Target, a MaoC family dehydratase from an unclassified Chryseobacterium: MIIINNFNEYKSLEGQVLGYSAWHLIDQDQIDRFANATLDNQWIHTDQEKAEREGPFKSTIAHGYLTLSLIPYLWKQIADVRNVKMEINYGIENLKFGEAVLVNSAVKLKATVKSVIDLRGTIKVIVEAQLLIKDRTKPAYIGDVIFLYHFL

Starting nanobody, numbered sequentially along the chain: QVQLQESGGGLVQAGGSLRLSCAASGRLFKYYPMGWFRQAPGKEREFVAAVSSDGGSTYYADSVKGRFTISRDNAKNTVFLQMNSLKPEDTAVYYCAGTPQPDIETDESEYAYWGKGTQVTVSS

Computed backbone of the complex, before any changes:
């Protein structure tokens, strides 16, 4: 876990692969809980028997947005941004979903610092997020996550 | 960015010892596991040893276990490979490498930062 204390330290990471999270297992319980929380209970996510019998993957799959929603959890395994007065999840740009994440797959986040800019006291950071699937060559997604910071 | 430079290679007789050093630059060195790889003429590059970012864990290829010791000094941004009981089979270019992975890795594809290598030649 890389410690980042201020703008200058963050700026020095621009253009670098910062690191990877640990592997995270996505089980059916996590999928079911996300389905209930988001009111997206489609059978391809929640009905194991029907997904196995009739689905294109012969398994339930995680919601694409579930895999995306893991970013704050996985990001904190890579970087510890300190001395922050305020941090805002500002946006996501250029995100494309790729491979489906089958139930009981392990995923890991690869983070690359693309841009660190001081916008008159607001620090805008763009992190390329790539979610890897264990034993697969294509990722679940690649996209840009935008954080805004105010440092103390 | 982590930049790596090996030193301490050379010619040594079988049974002898050498100590390799890897000087690292950049503030990320202390966060990354580090490793040594080697490539003999006409062979693929192979894993030798690795050390965790804090120096607390090490792992060795079977061919060098008990003879080689990897260590690091994070205050001096340096990785070391102490090579004892050297054999002609240890003749290779030795590379220092760093990985942005959280833990020790033995697969060279997981390493993002590489030195230019240092030659070790063990004569019989």
């Amino acid at each position: 876990m890389i410690i980042i204390n201020n703008f200058n330290e963050y700026k020095s990471l621009e253009g670098q692969v910062l690191g990877y999270s640990a592997w995270h297992l996505i089980d059916q319980d996590q999928i079911d809980r996300f389905a209930n929380a988001t009111l997206d209970n489609q059978w391809i996510h929640t009905d194991q028997e029907k997904a196995e019998r009739e689905g294109p993957f012969k398994s339930t799959i995680a919601h694409g947005y579930l895999t995306l929603s893991l970013i704050p959890y996985l990001w904190k395994q890579i970087a510890d941004v300190r001395n922050v007065k305020m941090e805002i999840n500002y946006g996501i740009e250029n995100l494309k979903f790729g491979e489906a994440v089958l139930v009981n797959s392990a995923v890991k986040l690869k983070a690359t610092v693309k841009s660190v800019i001081d916008l008159r006291g607001t620090i805008k950071v763009i992190v390329e997020a790539q979610l890897l699937i264990k034993d697969r060559t294509k990722p679940a997604y690649i996209g840009d996550v935008i954080f805004l910071y105010h440092f103390l | 960015q982590v930049q790596l430079q090996e030193s301490g290679g050379g010619l040594v007789q079988a049974g002898g010892s050498l100590r390799l050093s890897c000087a690292a630059s950049g503030r990320l060195f202390k966060y990354y596991p580090m490793g040594w790889f080697r490539q003999a003429p006409g062979k693929e590059r192979e894993f030798v040893a690795a050390v965790s970012s804090d120096g607390g864990s090490t792992y060795y290829a079977d061919s060098v276990k008990g003879r080689f010791t990897i260590s690091r000094d994070n205050a001096k941004n340096t990785v070391f490979l102490q090579m004892n009981s050297l054999k002609p089979e240890d003749t290779a270019v030795y590379y220092c490498a760093g990985t942005p992975q959280p833990d020790i890795e033995t697969d060279e594809s997981e390493y993002a930062y590489w030195g230019k290598g240092t030659q070790v030649t063990v004569s019989s």

All structures and effects were computed, and none was confirmed by experiment.

## Round 1: Q101M

Q101M was predicted to improve binding. In CDR3, glutamine had rested against target Y20 and hydrogen-bonded to K108, whereas methionine lay against both, suggesting that nonpolar contact suited this patch. Binder P102 gained contact with target A22, and binder E110 a hydrogen bond to W23. Binder R27 traded its bonds to target I3 and E9 for one to S12, and binder Q1 lost its bond to Q16. This variant became the parent.

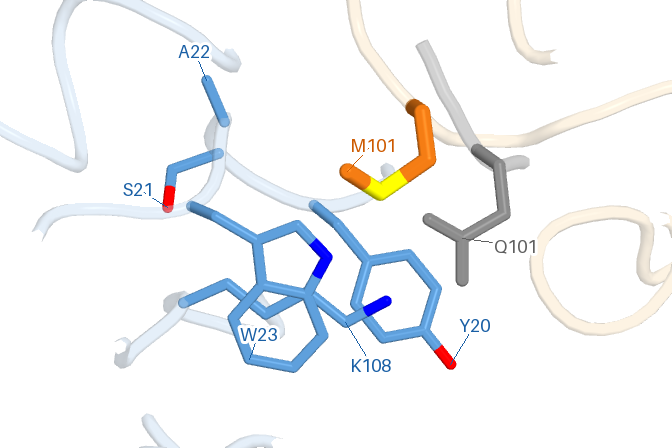
Q101M beside target Y20, S21, A22, W23 and K108, with the old side chain gray, the new one orange and target residues blue. In every panel, a dashed line is a polar contact in that particular model; the text follows the consensus of the predictions, so the two can differ.

## Round 2: R27I+Y31S+Y32L

R27I+Y31S+Y32L gave a large predicted loss. In the parent's CDR1, R27 hydrogen-bonded to target S12, Y31 covered target I2 and I3, and Y32 bonded to the target backbone at V17 and L18. The variant could not be placed reliably, perhaps because it lacked both rings and those hydrogen-bond donors.

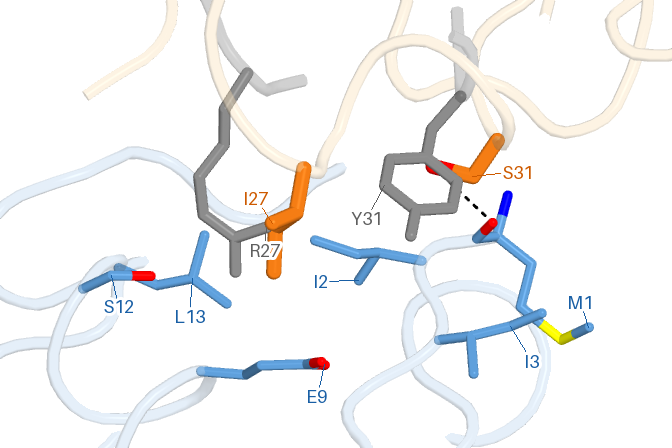
R27I and Y31S near target I2, I3, E9 and S12.

## Round 3: Y31F+P100Y+P102Y

Predicted binding was much weaker with Y31F+P100Y+P102Y. The two CDR3 prolines had lain along target Y20, S21 and A22. Tyrosines there may have crowded the interface or reshaped the loop, but no dependable binding geometry emerged to show it.

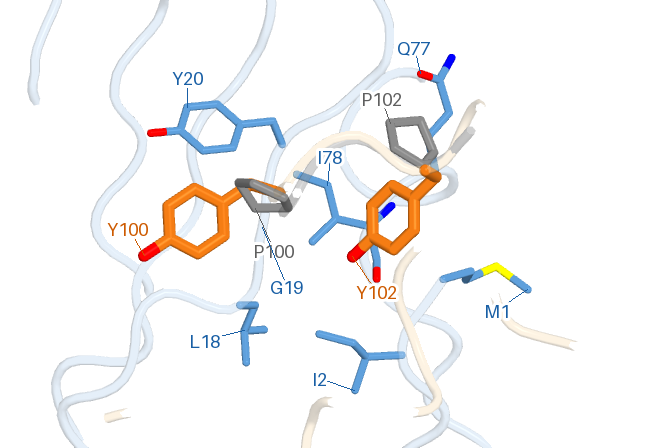
P102Y and P100Y, overlaid on the parent's pose, near target L18, G19, Y20 and Q77.

## Round 4: L28Y+Y32R+E110Y

L28Y+Y32R+E110Y was expected to reduce affinity sharply. Binder L28 had nestled against target I2 and L13, while binder E110 hydrogen-bonded to W23 and formed a salt bridge with K108. Tyrosine could not supply that negative charge, though the variant's placement was too uncertain to single out a cause.

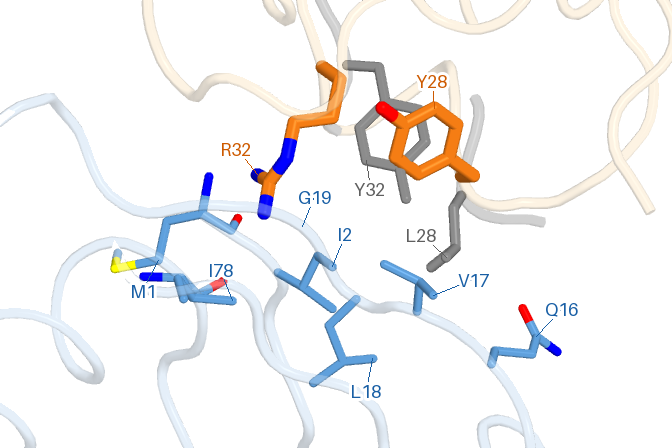
L28Y and Y32R, overlaid on the parent's pose, near target I2, Q16, V17 and L18.

## Round 5: Y31M+M101T+E110W

The predicted effect of Y31M+M101T+E110W was strongly negative. It removed the ring over target I2 and I3, shortened the side chain against target Y20, and eliminated the charge paired with target K108. Any of these could have mattered, and the new contacts were unresolved.

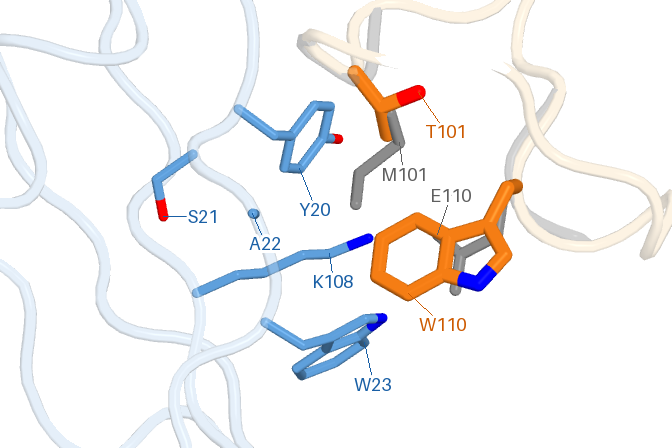
E110W and M101T, overlaid on the parent's pose, near target Y20, W23 and K108.

## Round 6: P100L+A112D

P100L+A112D brought a predicted gain. Leucine kept the main-chain hydrogen bond to target Y20 and extended the contact to G19. Also in CDR3, A112 had lacked a steady partner, whereas aspartate hydrogen-bonded to target Y20. Binder M101 additionally reached target W23. Either substitution could have been responsible, and both were carried into the new parent.

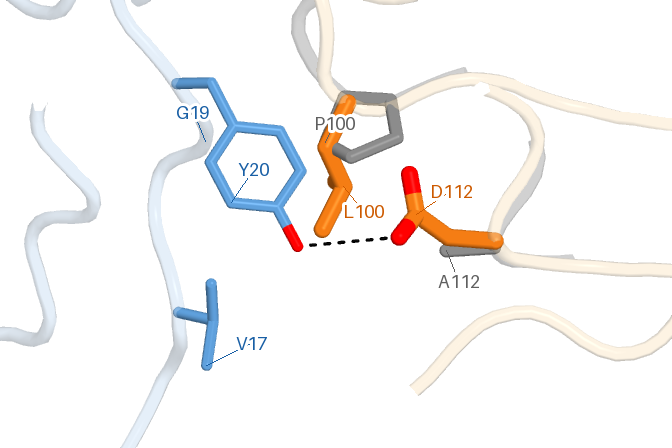
P100L and A112D beside target V17, G19 and Y20.

## Round 7: L28P+M101L+P102Q

L28P+M101L+P102Q was predicted to impair binding. Proline at 28 kept target I2 but lost L13, and leucine at 101 kept target Y20 but lost A22, W23 and K108. Binder Q102 gave up contact with target S21 and A22 for hydrogen bonds to the backbone of Y20 and Q77. These bonds, and new ones from binder R27, apparently did not offset the lost nonpolar contact.

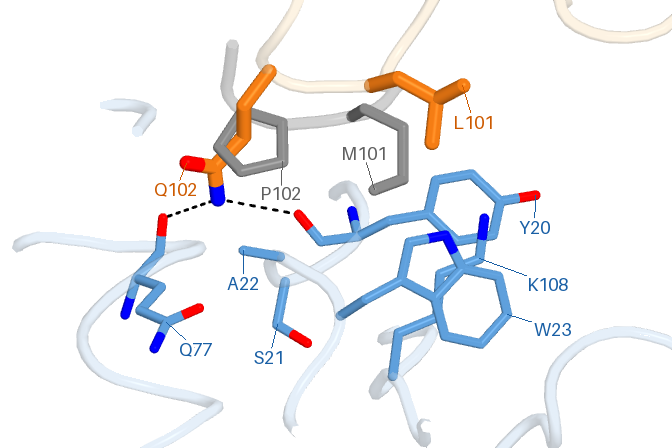
P102Q and M101L among target Y20, A22, W23, Q77 and K108.

## Round 8: Y32L

Y32L alone weakened predicted binding. Tyrosine had touched target L18 and hydrogen-bonded to its backbone, while the shorter leucine, with no hydroxyl, found no lasting contact. Binder L28 also lost target L13, so the tyrosine may have helped seat CDR1.

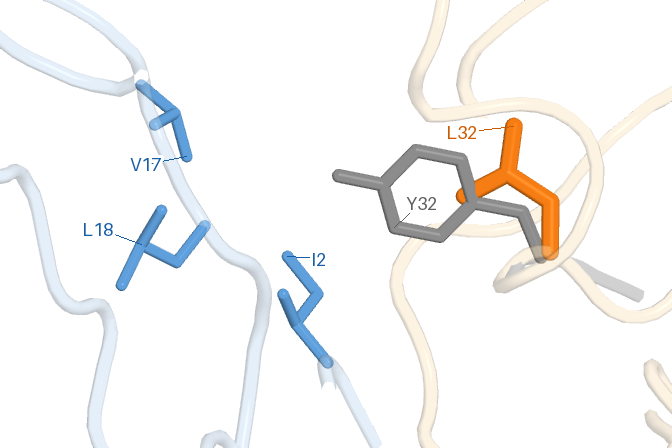
Y32L beside target I2, V17 and L18.

## Round 9: L28I+Y32M+P102V

A large predicted loss followed L28I+Y32M+P102V. No trustworthy pose was found. Methionine, like leucine, could not reproduce the tyrosine's hydrogen bond to target L18, and the two β-branched replacements may have added to the damage.

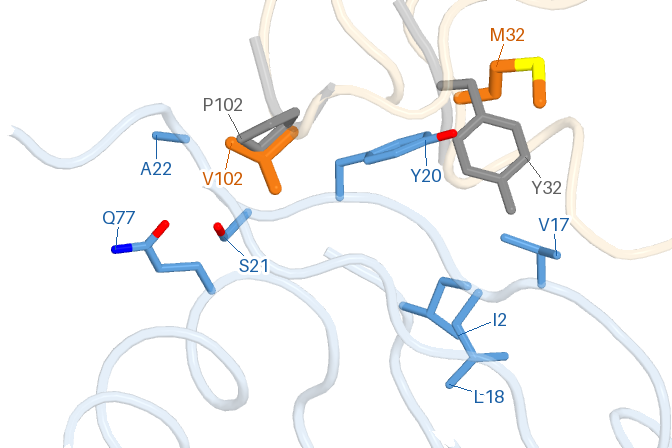
P102V and Y32M near target L18, Y20, S21 and A22.

## Round 10: L28Y+M101L+P102I

L28Y+M101L+P102I was expected to reduce affinity greatly. The substitutions altered side chains facing both the target's I2/L13 patch and its Y20 to W23 stretch. The binder's position became uncertain, suggesting that shape mattered here as well as hydrophobicity.

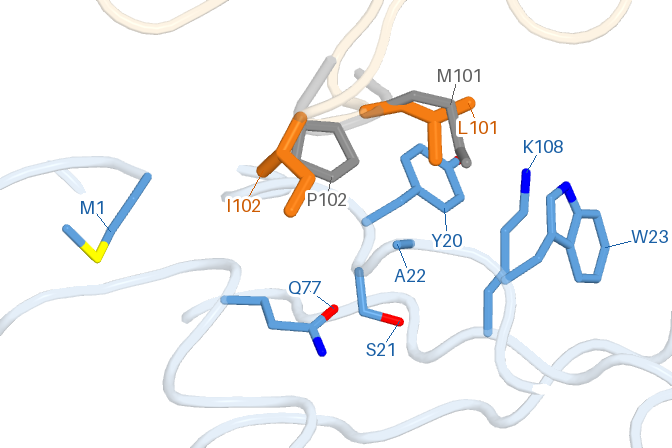
M101L and P102I near target Y20, S21, A22, W23 and K108.

## Round 11: Y31A+L100F+P102W

With Y31A+L100F+P102W, predicted binding was far weaker. Alanine removed the ring covering target M1, I2 and I3, while bulky aromatics replaced the residues along target G19 to A22. Lost contact and crowding were both plausible, but the complex was too uncertain to distinguish them.

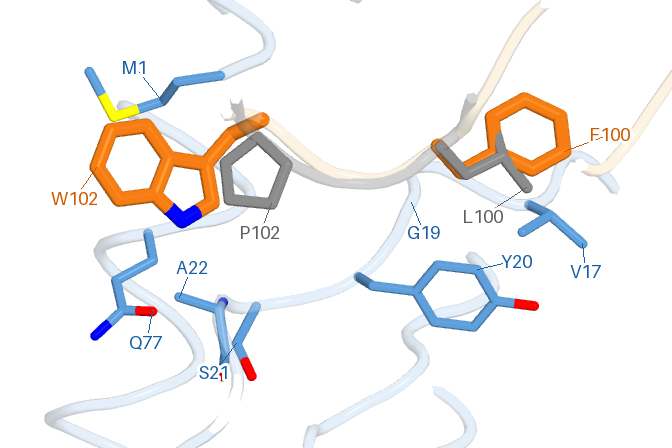
P102W and L100F, overlaid on the parent's pose, near target G19, Y20, S21 and A22.

## Round 12: L100V

L100V by itself had a strongly negative predicted effect. Leucine had lain over target G19 and Y20, and with valine the binder had no reliable placement. Since proline had been tolerated, shorter reach alone seemed an unlikely explanation. Branching next to the backbone may have disturbed the main-chain hydrogen bond to target Y20.

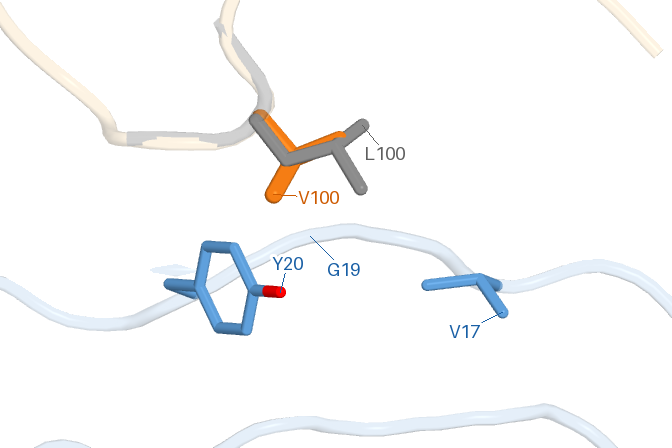
L100V, overlaid on the parent's pose, beside target V17, G19 and Y20.

## Round 13: L100F+D112W

L100F+D112W was predicted to impair binding severely. Both original residues had engaged target Y20, and two large rings may not have fitted around it. The new contacts could not be established.

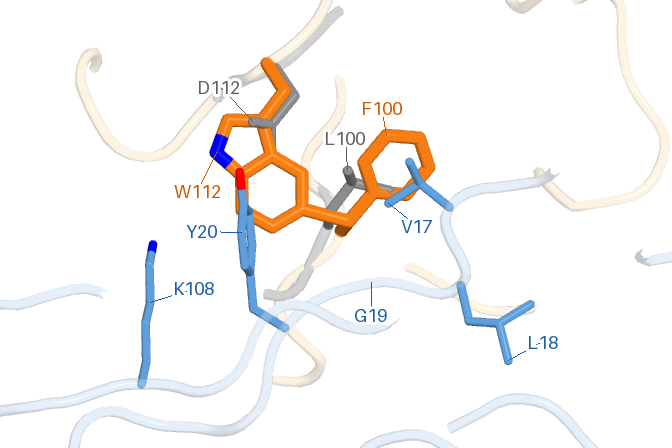
L100F and D112W, overlaid on the parent's pose, near target G19, Y20 and K108.

## Round 14: M101Q

The reversion M101Q produced a predicted loss. Glutamine recovered its hydrogen bond to target K108 and still touched Y20, but no longer reached A22 or W23. Binder P102 lost target A22, and binder E110 lost W23. This mirrored round 1 and suggested that methionine also helped position its CDR3 neighbours.

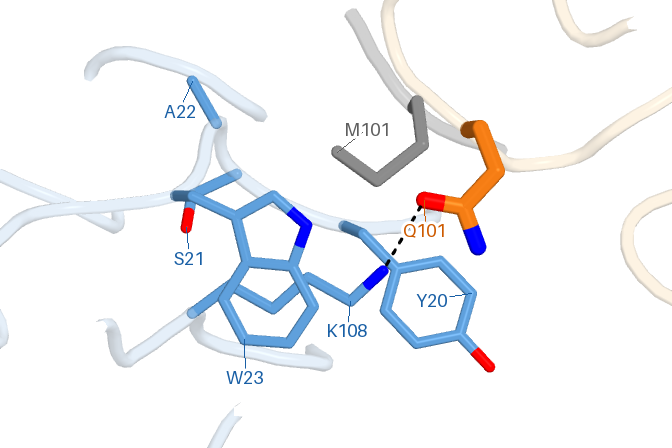
M101Q beside target Y20, A22, W23 and K108.

## Round 15: Y31F+D112Y

The predicted effect of Y31F+D112Y was negative. Phenylalanine still covered target M1, I2 and I3 and added a main-chain hydrogen bond to M1. Tyrosine at 112 leaned on target Y20 instead of hydrogen-bonding to it, and bonded to K108. Binder M101 lost target W23, but the contacts did not clearly explain the result.

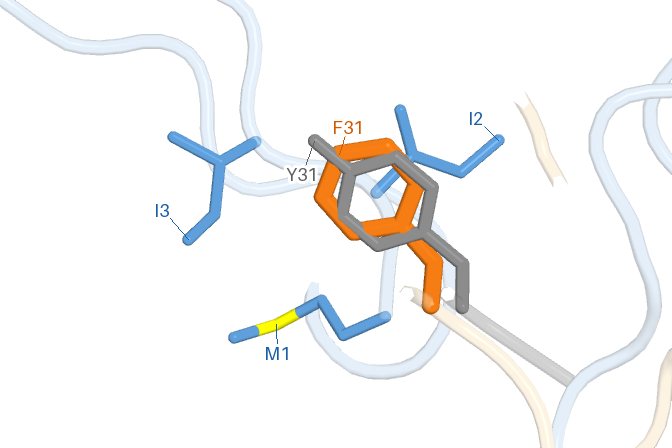
Y31F beside target M1, I2 and I3.

## Round 16: R27K+Y31F+L100M

R27K+Y31F+L100M was expected to enhance affinity. The flexible, unbranched methionine preserved leucine's interactions with target G19 and Y20 and also reached V17. Phenylalanine retained target M1, I2 and I3, while lysine gave up arginine's bond to target S12 and had no steady partner. Binder D112 lost its bond to target Y20, and binder M101 lost W23. The wider contact at 100 may have outweighed these losses, although it was not tested alone. All three substitutions were kept.

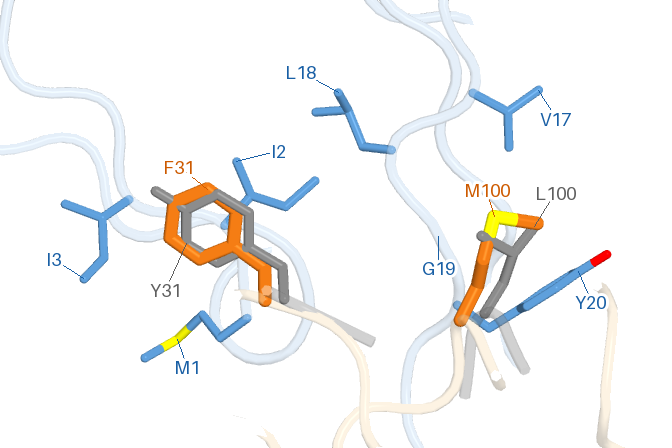
L100M and Y31F with target M1, I2, I3, V17, G19 and Y20.

## Final design and the target's preferences

The round 16 variant was the best overall, carrying R27K+Y31F+P100M+Q101M+A112D, with predicted binding far stronger than at the start.

Final sequence: QVQLQESGGGLVQAGGSLRLSCAASGKLFKFYPMGWFRQAPGKEREFVAAVSSDGGSTYYADSVKGRFTISRDNAKNTVFLQMNSLKPEDTAVYYCAGTMMPDIETDESEYDYWGKGTQVTVSS

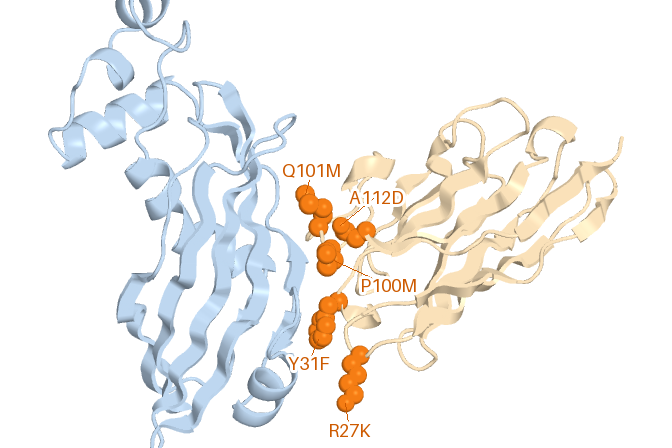
The final complex, with the target pale blue, the binder pale orange and side chains that differ from the start as orange spheres.

The predictions favored a CDR3 with long, flexible, nonpolar side chains around target Y20. Binder M100 covered target V17, G19 and Y20 and made a main-chain hydrogen bond, while binder M101 spanned target Y20, A22 and K108. In CDR1, they favored tyrosine at 32, bonded to the backbone of target L18, and an aromatic ring at 31 over target M1 to I3, where the hydroxyl appeared dispensable.

The best design also retained leucine at 28 against target I2 and L13, proline at 102 against target S21 and A22, and glutamate at 110 paired with target W23 and K108. These were replaced only in combinations, so their individual importance remained uncertain. Binder positions 27 and 112 ended without steady contacts.

The predictions disfavored valine at 100, glutamine at 101 and leucine at 32, each tested alone, as well as every combination that put an aromatic residue at 28, 100, 102, 110 or 112.